# Minibinder variants against catalase peroxidase HPI

The target is catalase peroxidase HPI from Peronosporaceae, possibly a single domain of it.

Target sequence: MQFWLRILGVSPEEAVALAGRPRSVVLQKTLGFSGSYSNNSTMLSNEYFTVLLTESWTAVSAKEFKATNKDIYMLDTDLALLEAPELKIWVEKFAKDEMAFKKVLSSAWHKVMTADHFRADSY

Starting binder sequence: QSKKEELKKELQEQLDKLRAEVEKLKDDEEVYKKLKKIVDELATAPKEKIIELMKEFFKILEEYGIDYDEVLNIFINFHDIAMALSKLQ

A model of the two together, with the target as the first chain:
């Protein structure tokens, strides 16, 4: 998240949309986390934002939070979106407007995936 | 069973999903041929070619007025898995 904000110059709206991109459970576990915000992500949706806003979160480590009575996880950086008013407004908007989320996500993802050879090699 | 093996399996699952999405367009032979060729190339593409192939895929969707939310979902997953695999090697 911070890397994309600093290097690519994405807006707060774009950064929040990118945070809501799909995260597979297998990928999250490979990165050392317990799981994802969704176990049933078969279609692109605004589920990230609705889950982030509606669940109760308990820390399971310094960087990771678990939803009460669910096998659903968020990172400290995800919950941080709720602490900054300039970011939270977009979390709330995308939770209410899935089409707006999808349009911003598509545009932002294409922006960060453009043919910038330096950016592609940084991964 | 390593995490690397699981990621490879998930990468293949994303390719299978992408092929299924392209098969939905089978009745439009012009677009189907173009997209199928890209999917077949993607299956064996080195990581350096993945972004180029994805861009070409989306360009064709734009040209034919096809809006495929599921393709975006698949490509984000595919890209993130492919990058994670390259770091494990």
């Amino acid at each position: 998240m911070q890397f994309w904000l600093r290097i690519l110059g994405v807006s707060p709206e774009e950064a929040v949309a990118l945070a809501g991109r799909p995260r597979s459970v297998v990928l999250q576990k490979t990165l050392g986390f317990s799981g994802s915000y969704s176990n049933n992500s078969t279609m692109l949706s605004n589920e990230y934002f609705t889950v982030l806003l509606t669940e109760s979160w308990t820390a399971v480590s310094a960087k990771e939070f678990k939803a009460t009575n669910k096998d659903i996880y968020m990172l400290d950086t995800d919950l941080a979106l709720l602490e900054a008013p300039e970011l939270k407004i977009w979390v709330e908007k995308f939770a209410k407007d899935e089409m707006a989320f999808k349009k911003v996500l598509s545009s932002a993802w294409h922006k960060v995936m453009t043919a910038d050879h330096f950016r592609a090699d940084s991964y | 069973q390593s995490k690397k093996e699981e990621l490879k399996k998930e990468l293949q699952e994303q390719l299978d999903k992408l092929r299924a999405e392209v098969e939905k367009l089978k009745d439009d032979e012009e677009v189907y041929k173009k997209l199928k060729k890209i999917v077949d190339e993607l299956a064996t593409a080195p990581k350096e070619k993945i972004i180029e192939l994805m861009k070409e895929f989306f360009k064709i969707l734009e040209e034919y007025g096809i809006d495929y939310d599921e393709v975006l979902n698949i490509f984000i997953n595919f890209h993130d898995i492919a990058m994670a695999l390259s770091k494990l090697q």

Every structure and outcome below is computed by prediction rather than measured in an assay.

## 1. Leu7Phe/Ile76Val

Leu7, in binder helix 1, rests on target Val26, Leu27 and Thr30, while Ile76, in helix 4, contacts target Arg21, Pro22, Leu105 and Trp109. The modelled interface deteriorates sharply, and the starting design remains the baseline. The variant cannot be placed reliably on the target. Enlarging one nonpolar side chain and shortening the other may spoil the fit, but their effects cannot be separated.

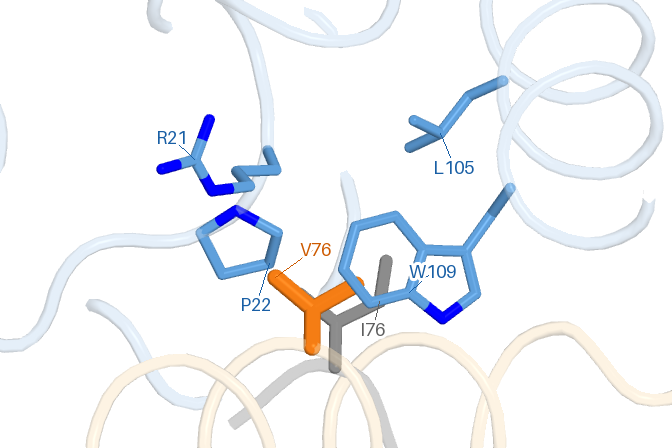
Ile76Val beside target Arg21, Pro22, Leu105 and Trp109, with the old side chain gray, the new one orange and target residues blue. The close-ups each come from a single predicted structure, whose polar contacts are dashed; the description keeps to bonds found in a majority of the models.

## 2. Ile76Phe/His79Leu

Both positions lie in binder helix 4, where Ile76 and His79 share target Trp109 and His79 also meets target Met113. The pair is predicted to destabilize the complex greatly and is discarded. No dependable binding arrangement emerges. A phenyl ring may be too large for the space around Ile76, although the loss of the ring at 79 could also be responsible.

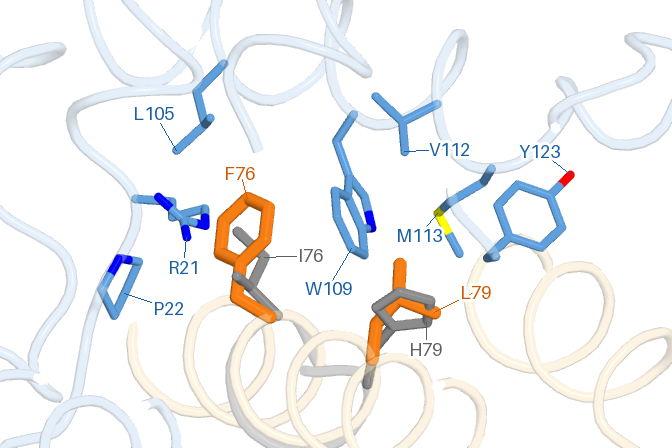
Ile76Phe/His79Leu with target Arg21, Pro22, Leu105, Trp109 and Met113.

## 3. Glu10Asn

Glu10, in binder helix 1, forms a hydrogen bond with target Ser24 and lies against target Val26. With asparagine, the modelled interaction gets much weaker, so glutamate stays. Asparagine is shorter, uncharged and poor at supporting a helix. The last property may matter here, but the binder's placement is too uncertain for contacts to supply an explanation.

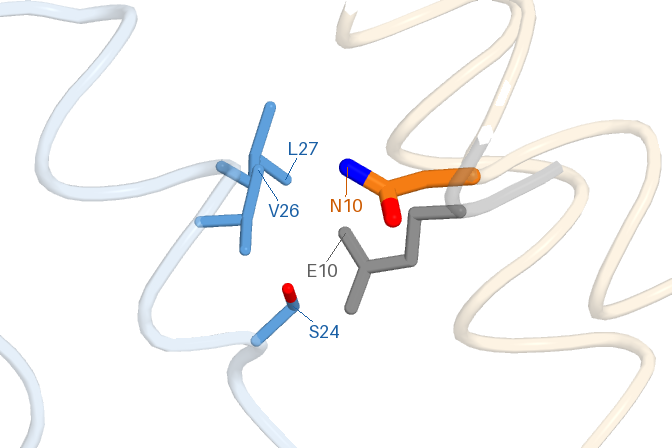
Glu10Asn near target Ser24, Val26 and Leu27.

## 4. Glu6Ile

Glu6, also in binder helix 1, only grazes target Val26. The substitution is computed to be favorable and enters the baseline. Ile6 lightly touches target Val26 and Thr30, while binder Leu7 loses target Leu27 and Glu10 loses its hydrogen bond to target Ser24. The contacts do not account for the gain, though a nonpolar side chain may suit this largely nonpolar patch better than a carboxylate.

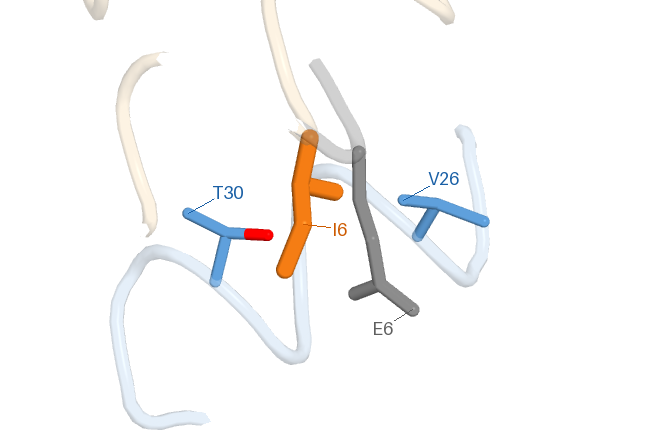
Glu6Ile beside target Val26 and Thr30.

## 5. Glu10Leu/Asn73Tyr

In the baseline, binder Glu10 rests on target Val26, and Asn73, in helix 4, meets Leu44 in a target loop. This variant is predicted to be very harmful and is not kept. Leu10 reaches target Val26 and Leu27, and Tyr73 contacts target Pro22 and Thr42 and hydrogen-bonds to the backbone of target Ser41. Binder Ile6 and Met54 also settle against target Thr30 and Met113, respectively. Added contacts evidently do not guarantee a better fit. Tyrosine may crowd the loops, but neither substitution is isolated.

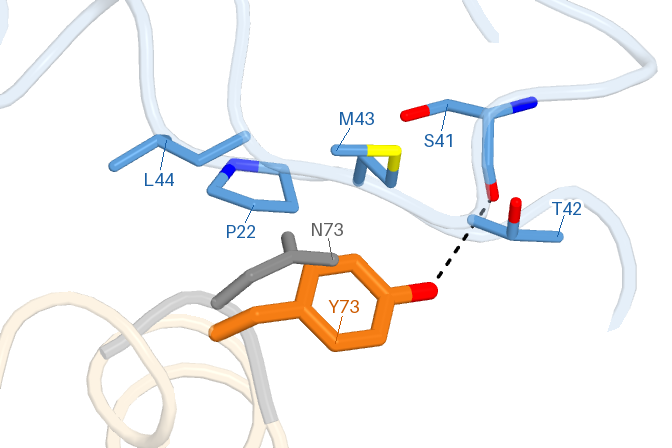
Asn73Tyr with target Pro22, Ser41, Thr42, Met43 and Leu44.

## 6. Phe58Tyr

Phe58, in binder helix 3, lies against Trp109 and His110 on a target helix. The modelled interaction gets weaker, and phenylalanine is retained. Tyr58 keeps both contacts, adds target Met113 and hydrogen-bonds to target Trp109, so no lost contact explains the result. Accommodating the hydroxyl may cost more than its hydrogen bond returns.

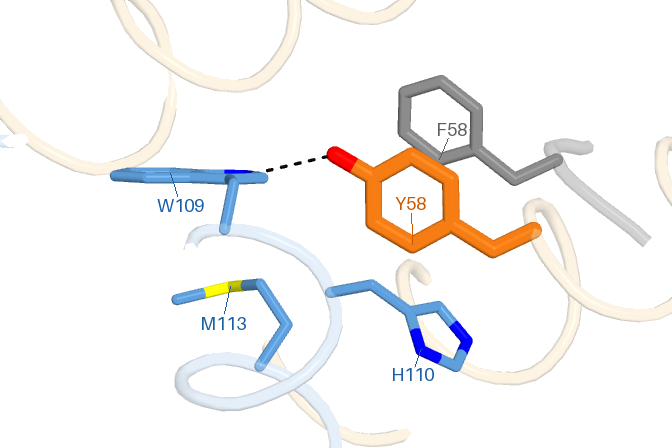
Phe58Tyr against target Trp109, His110 and Met113.

## 7. Met54Leu/Phe58Ile

Met54 and Phe58, a turn apart in binder helix 3, both touch target Trp109, and Phe58 also touches target His110. The combination is computed to be unfavorable, leaving the baseline unchanged. Leu54 merely brushes target Met113, and Ile58 keeps only His110. Both positions thus lose the tryptophan, suggesting that these branched side chains cover its broad ring less well than the original pair.

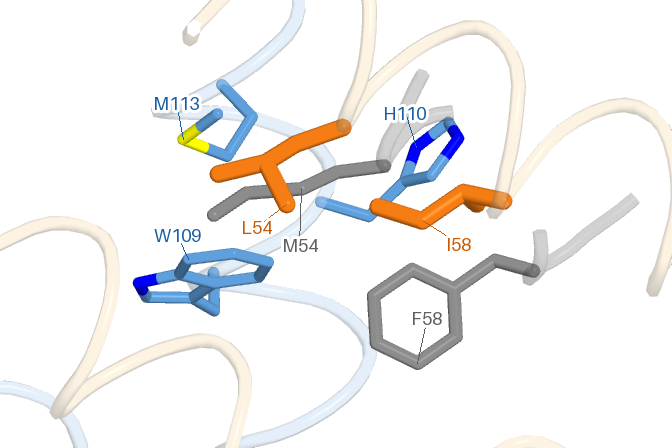
Met54Leu/Phe58Ile near target Trp109, His110 and Met113.

## 8. Leu7Ile

Binder Leu7 now rests on target Thr30. Its isomer is predicted to destabilize the complex severely and is dropped. Ile7 touches target Leu27 and Thr30, but the whole binder shifts. Binder Lys55, Glu62 and Ala84 pick up target Met113, His110 and Leu31, respectively, while Ile51 leaves target Met113, Asn73 leaves target Leu44, and the salt bridge from Asp69 to target Lys102 breaks. Side-chain shape at position 7 appears to influence how the binder sits.

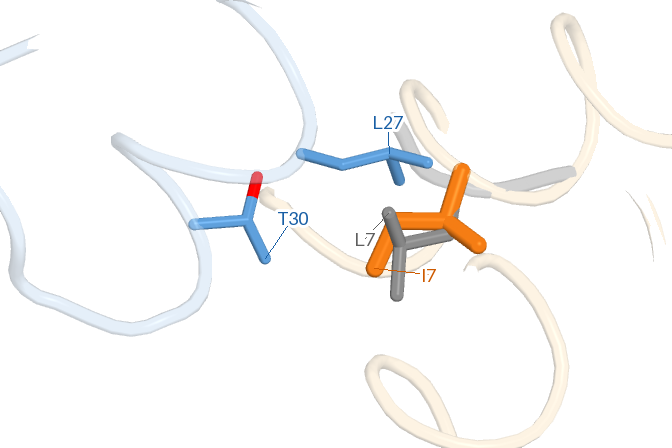
Leu7Ile beside target Leu27 and Thr30.

## 9. Ile51Ser/His79Tyr

Ile51, in binder helix 3, contacts target Met113, and His79, in helix 4, contacts both Met113 and target Trp109. The modelled interface improves, and both substitutions are carried forward. Ser51 still touches Met113, whereas Tyr79 lies on Trp109. Binder Met54, Lys55 and Phe58 all gain contact with Met113. The smaller serine may let helix 3 settle around the methionine, and tyrosine may offer the tryptophan a broader aromatic partner, but the credit cannot be divided.

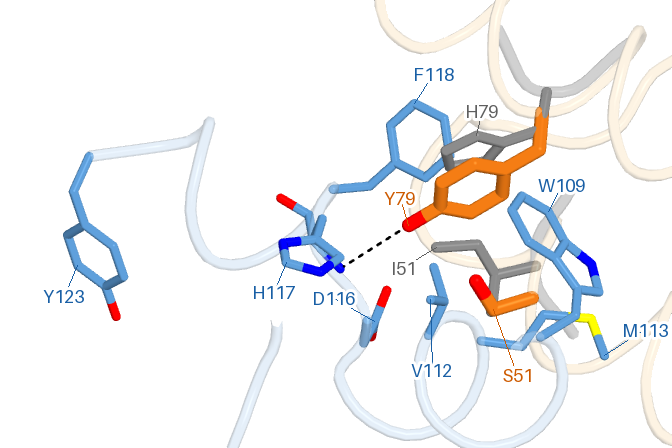
Ile51Ser/His79Tyr with target Trp109, Val112, Met113 and neighboring residues.

## 10. Met54Asn/Asn73Ala

Binder Met54 now lies on target Met113, and Asn73 on target Leu44. Together the substitutions are predicted to be helpful, and they join the baseline. Asn54 keeps Met113 and hydrogen-bonds to target Trp109, while Ala73 fits against target Pro22, Met43 and Leu44. Binder Leu7 regains target Leu27, Glu10 recovers its bond to target Ser24, and Lys55 reaches target His110, although Phe58 loses His110 and Met113. The new hydrogen bond, a small helix-favoring residue facing the loops, or both may underlie the gain.

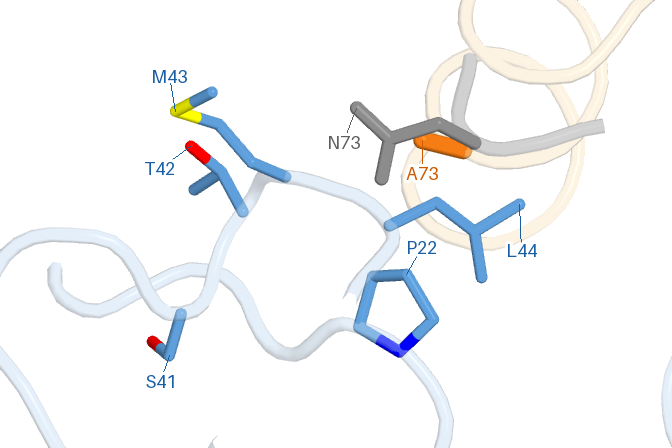
Asn73Ala among target Pro22, Ser41, Thr42, Met43 and Leu44.

## 11. Tyr68Ser

Tyr68 sits in the binder loop before helix 4 and makes only glancing contact with target Ser106. The modelled interaction gets stronger, so serine is adopted. Ser68 has no persistent target contact, but binder Lys55 gains target Thr114. The benefit is probably indirect: removing a bulky ring may ease the approach of the adjoining helices, and serine often caps the start of a helix well.

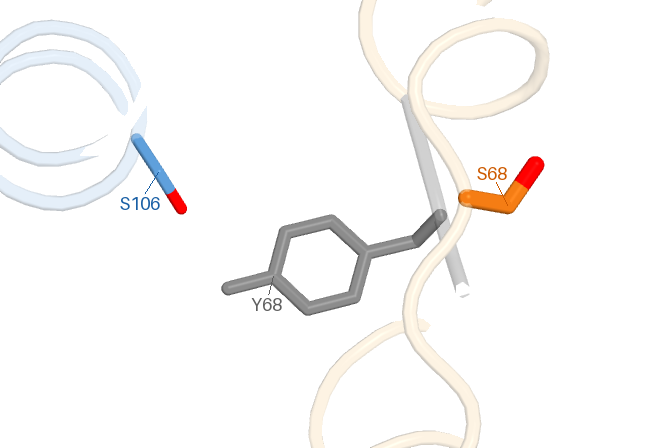
Tyr68Ser near target Ser106.

## 12. Ser51Ile/Lys87Ala

Binder Ser51 touches target Met113, whereas Lys87, near the end of helix 4, has no lasting contact with the target. The modelled interface deteriorates, and neither substitution is kept. Ile51 still meets Met113 and Ala87 remains unengaged, but binder Lys55 loses target His110. This is consistent with a preference for a small residue at 51, though an effect of Lys87Ala is not excluded.

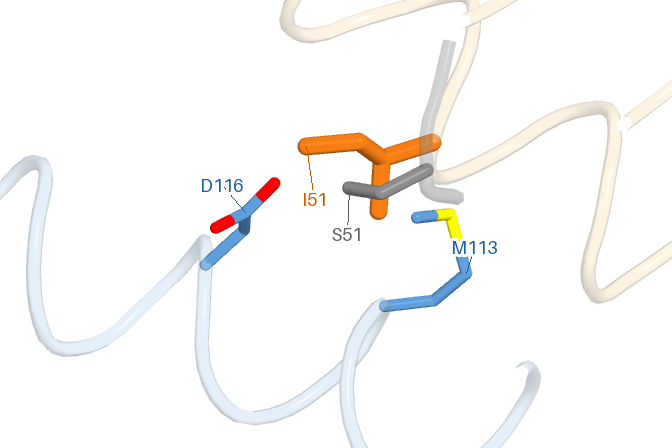
Ser51Ile beside target Met113 and Asp116.

## 13. Lys47Ser

Lys47, in binder helix 3, does not consistently touch the target. Serine is predicted to be harmless but brings no clear gain, so the baseline stands. Binder Ser47, Tyr79 and Ser86 now contact target Phe118, and Met83 meets target His117. These contacts near the end of the target chain seem to contribute little.

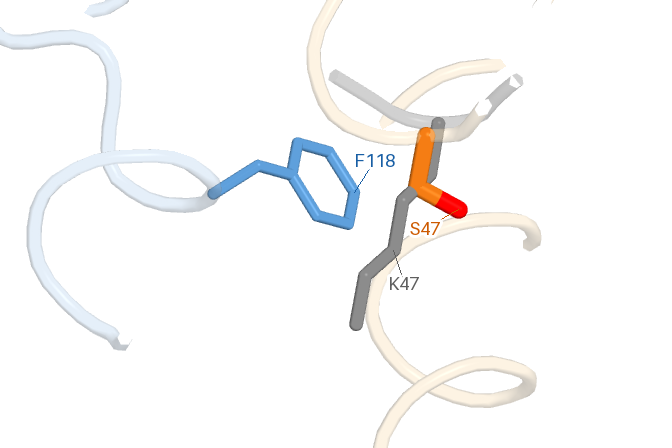
Lys47Ser next to target Phe118.

## 14. Lys47Phe

The same unengaged binder lysine is replaced by an aromatic residue. The modelled interaction is essentially unchanged, and lysine stays. Phe47 finds no stable partner, and binder Ala73 loses target Pro22. Position 47 probably lies too far toward the periphery for added nonpolar surface to help.

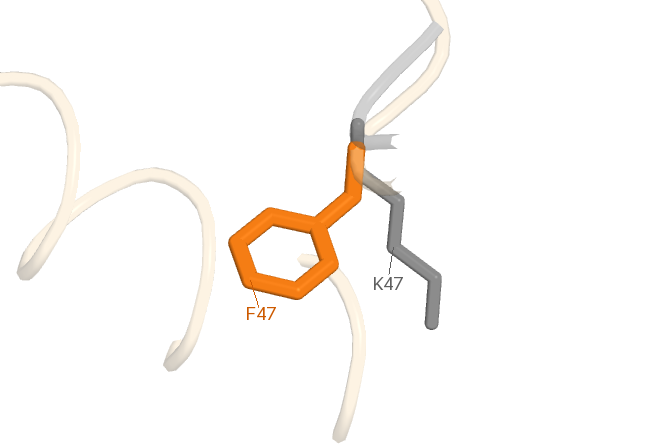
Lys47Phe, with no target residue close enough to be drawn.

## 15. Ala73Pro/Tyr79His

In binder helix 4, Ala73 contacts target Pro22 and Leu44, and Tyr79 contacts target Trp109 and Met113. The variant is computed to be unfavorable and is set aside. Pro73 keeps only Leu44, while His79 retains both partners. Binder Leu72 gains target Leu105, but Leu7, Glu10 and Asp69 lose target Leu27, Ser24 and Leu44, respectively. Proline lacks the backbone NH used in helical hydrogen bonding and may distort helix 4, although the smaller ring at 79 could contribute.

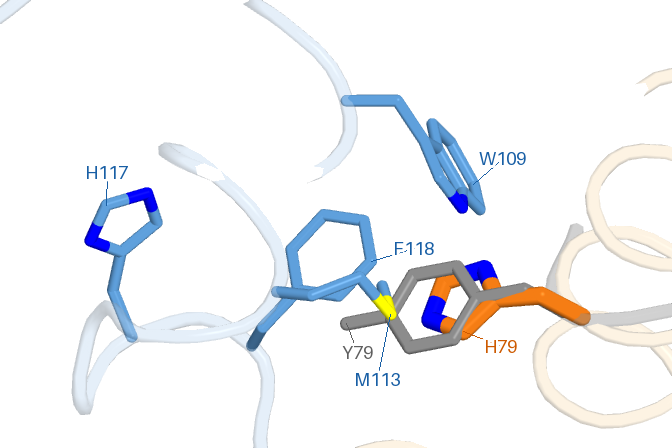
Tyr79His with target Trp109, Met113, His117 and Phe118.

## 16. Lys47Trp/Asp80Tyr

Binder Lys47 has no regular target partner, while Asp80, in helix 4, forms a salt bridge with target Arg21. The pair is computed to be roughly neutral and is not adopted. Trp47 stays unengaged, Tyr80 lies against target Arg21 and Trp109, and binder Lys55 loses target His110. Aromatic packing may compensate for the missing salt bridge.

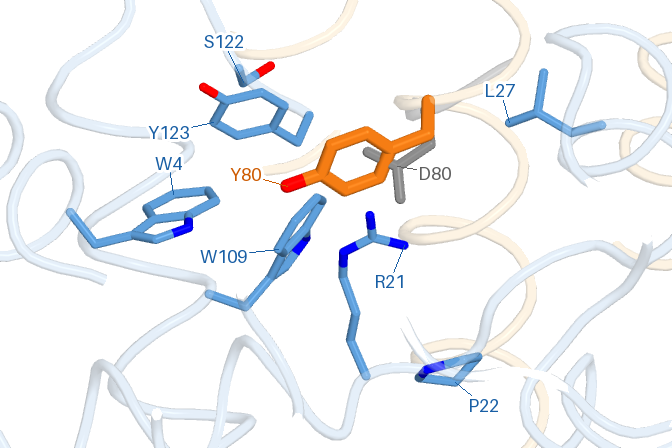
Asp80Tyr near target Arg21, Pro22, Leu27 and Trp109.

## 17. Glu10Ala

Binder Glu10 hydrogen-bonds to target Ser24 and rests on target Val26. Alanine leaves the modelled interface about as it was, and the baseline keeps glutamate. Ala10 only skims Val26, so the hydrogen bond appears dispensable in this design. The earlier penalty for asparagine may therefore reflect its poor fit in a helix, or a starting interface more easily upset.

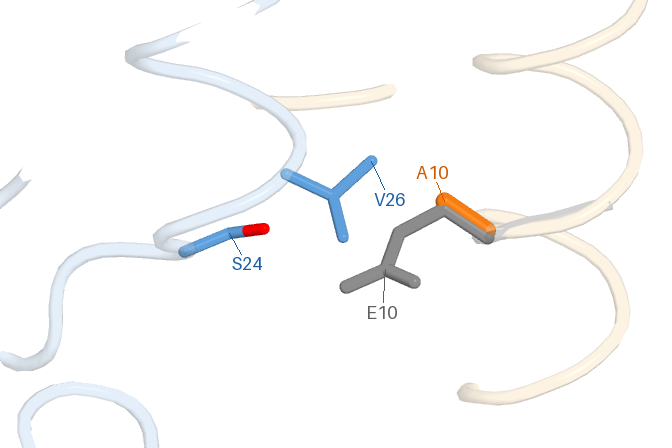
Glu10Ala beside target Ser24 and Val26.

## Final design

The best design is variant 11, which carries Glu6Ile/Ile51Ser/Met54Asn/Tyr68Ser/Asn73Ala/His79Tyr. Its modelled interaction is much stronger than that of the starting design, and its interface is predicted with confidence.

Final binder sequence: QSKKEILKKELQEQLDKLRAEVEKLKDDEEVYKKLKKIVDELATAPKEKISELNKEFFKILEEYGIDSDEVLAIFINFYDIAMALSKLQ

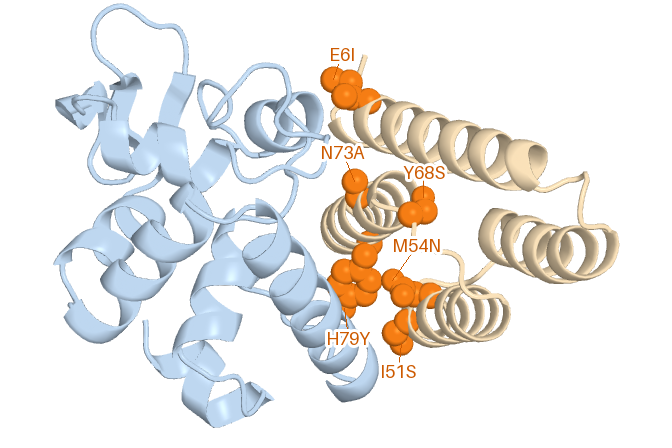
The final complex, with the target pale blue, the binder pale orange and side chains that differ from the start as orange spheres.

## What the predictions favor for this target

The predictions favor close packing around target Trp109 and Met113. Binder Leu72, Ile76 and Tyr79 present nonpolar and aromatic surface to the tryptophan, and Asn54 adds a hydrogen bond. A small Ser51 sits against the methionine, while the long Lys55 spans target His110, Met113 and Thr114. Support for the residues at 51, 54, 73, 76 and 79 comes only from paired substitutions.

Facing the target loops, the favored arrangement has a small Ala73 against Pro22 and Leu44, with binder Asn77 hydrogen-bonding to the backbone of Ser24 and Thr42. Binder Asp69 and Asp80 pair with target Lys102 and Arg21, although the latter salt bridge appears replaceable. Binder helix 1 is best served by leucine at 7, against target Leu27 and Thr30, and by isoleucine rather than glutamate at 6. Serine is preferred to tyrosine at loop position 68, whereas position 47 tolerates varied side chains and position 10 accepts alanine.

The predictions argue against isoleucine at 7, asparagine at 10 and tyrosine at 58. Less certainly, they disfavor resizing Ile76, placing tyrosine or proline at 73, and restoring bulk at 51. Extra contacts alone are a poor guide, since several variants gain them while the modelled interaction stays level or weakens.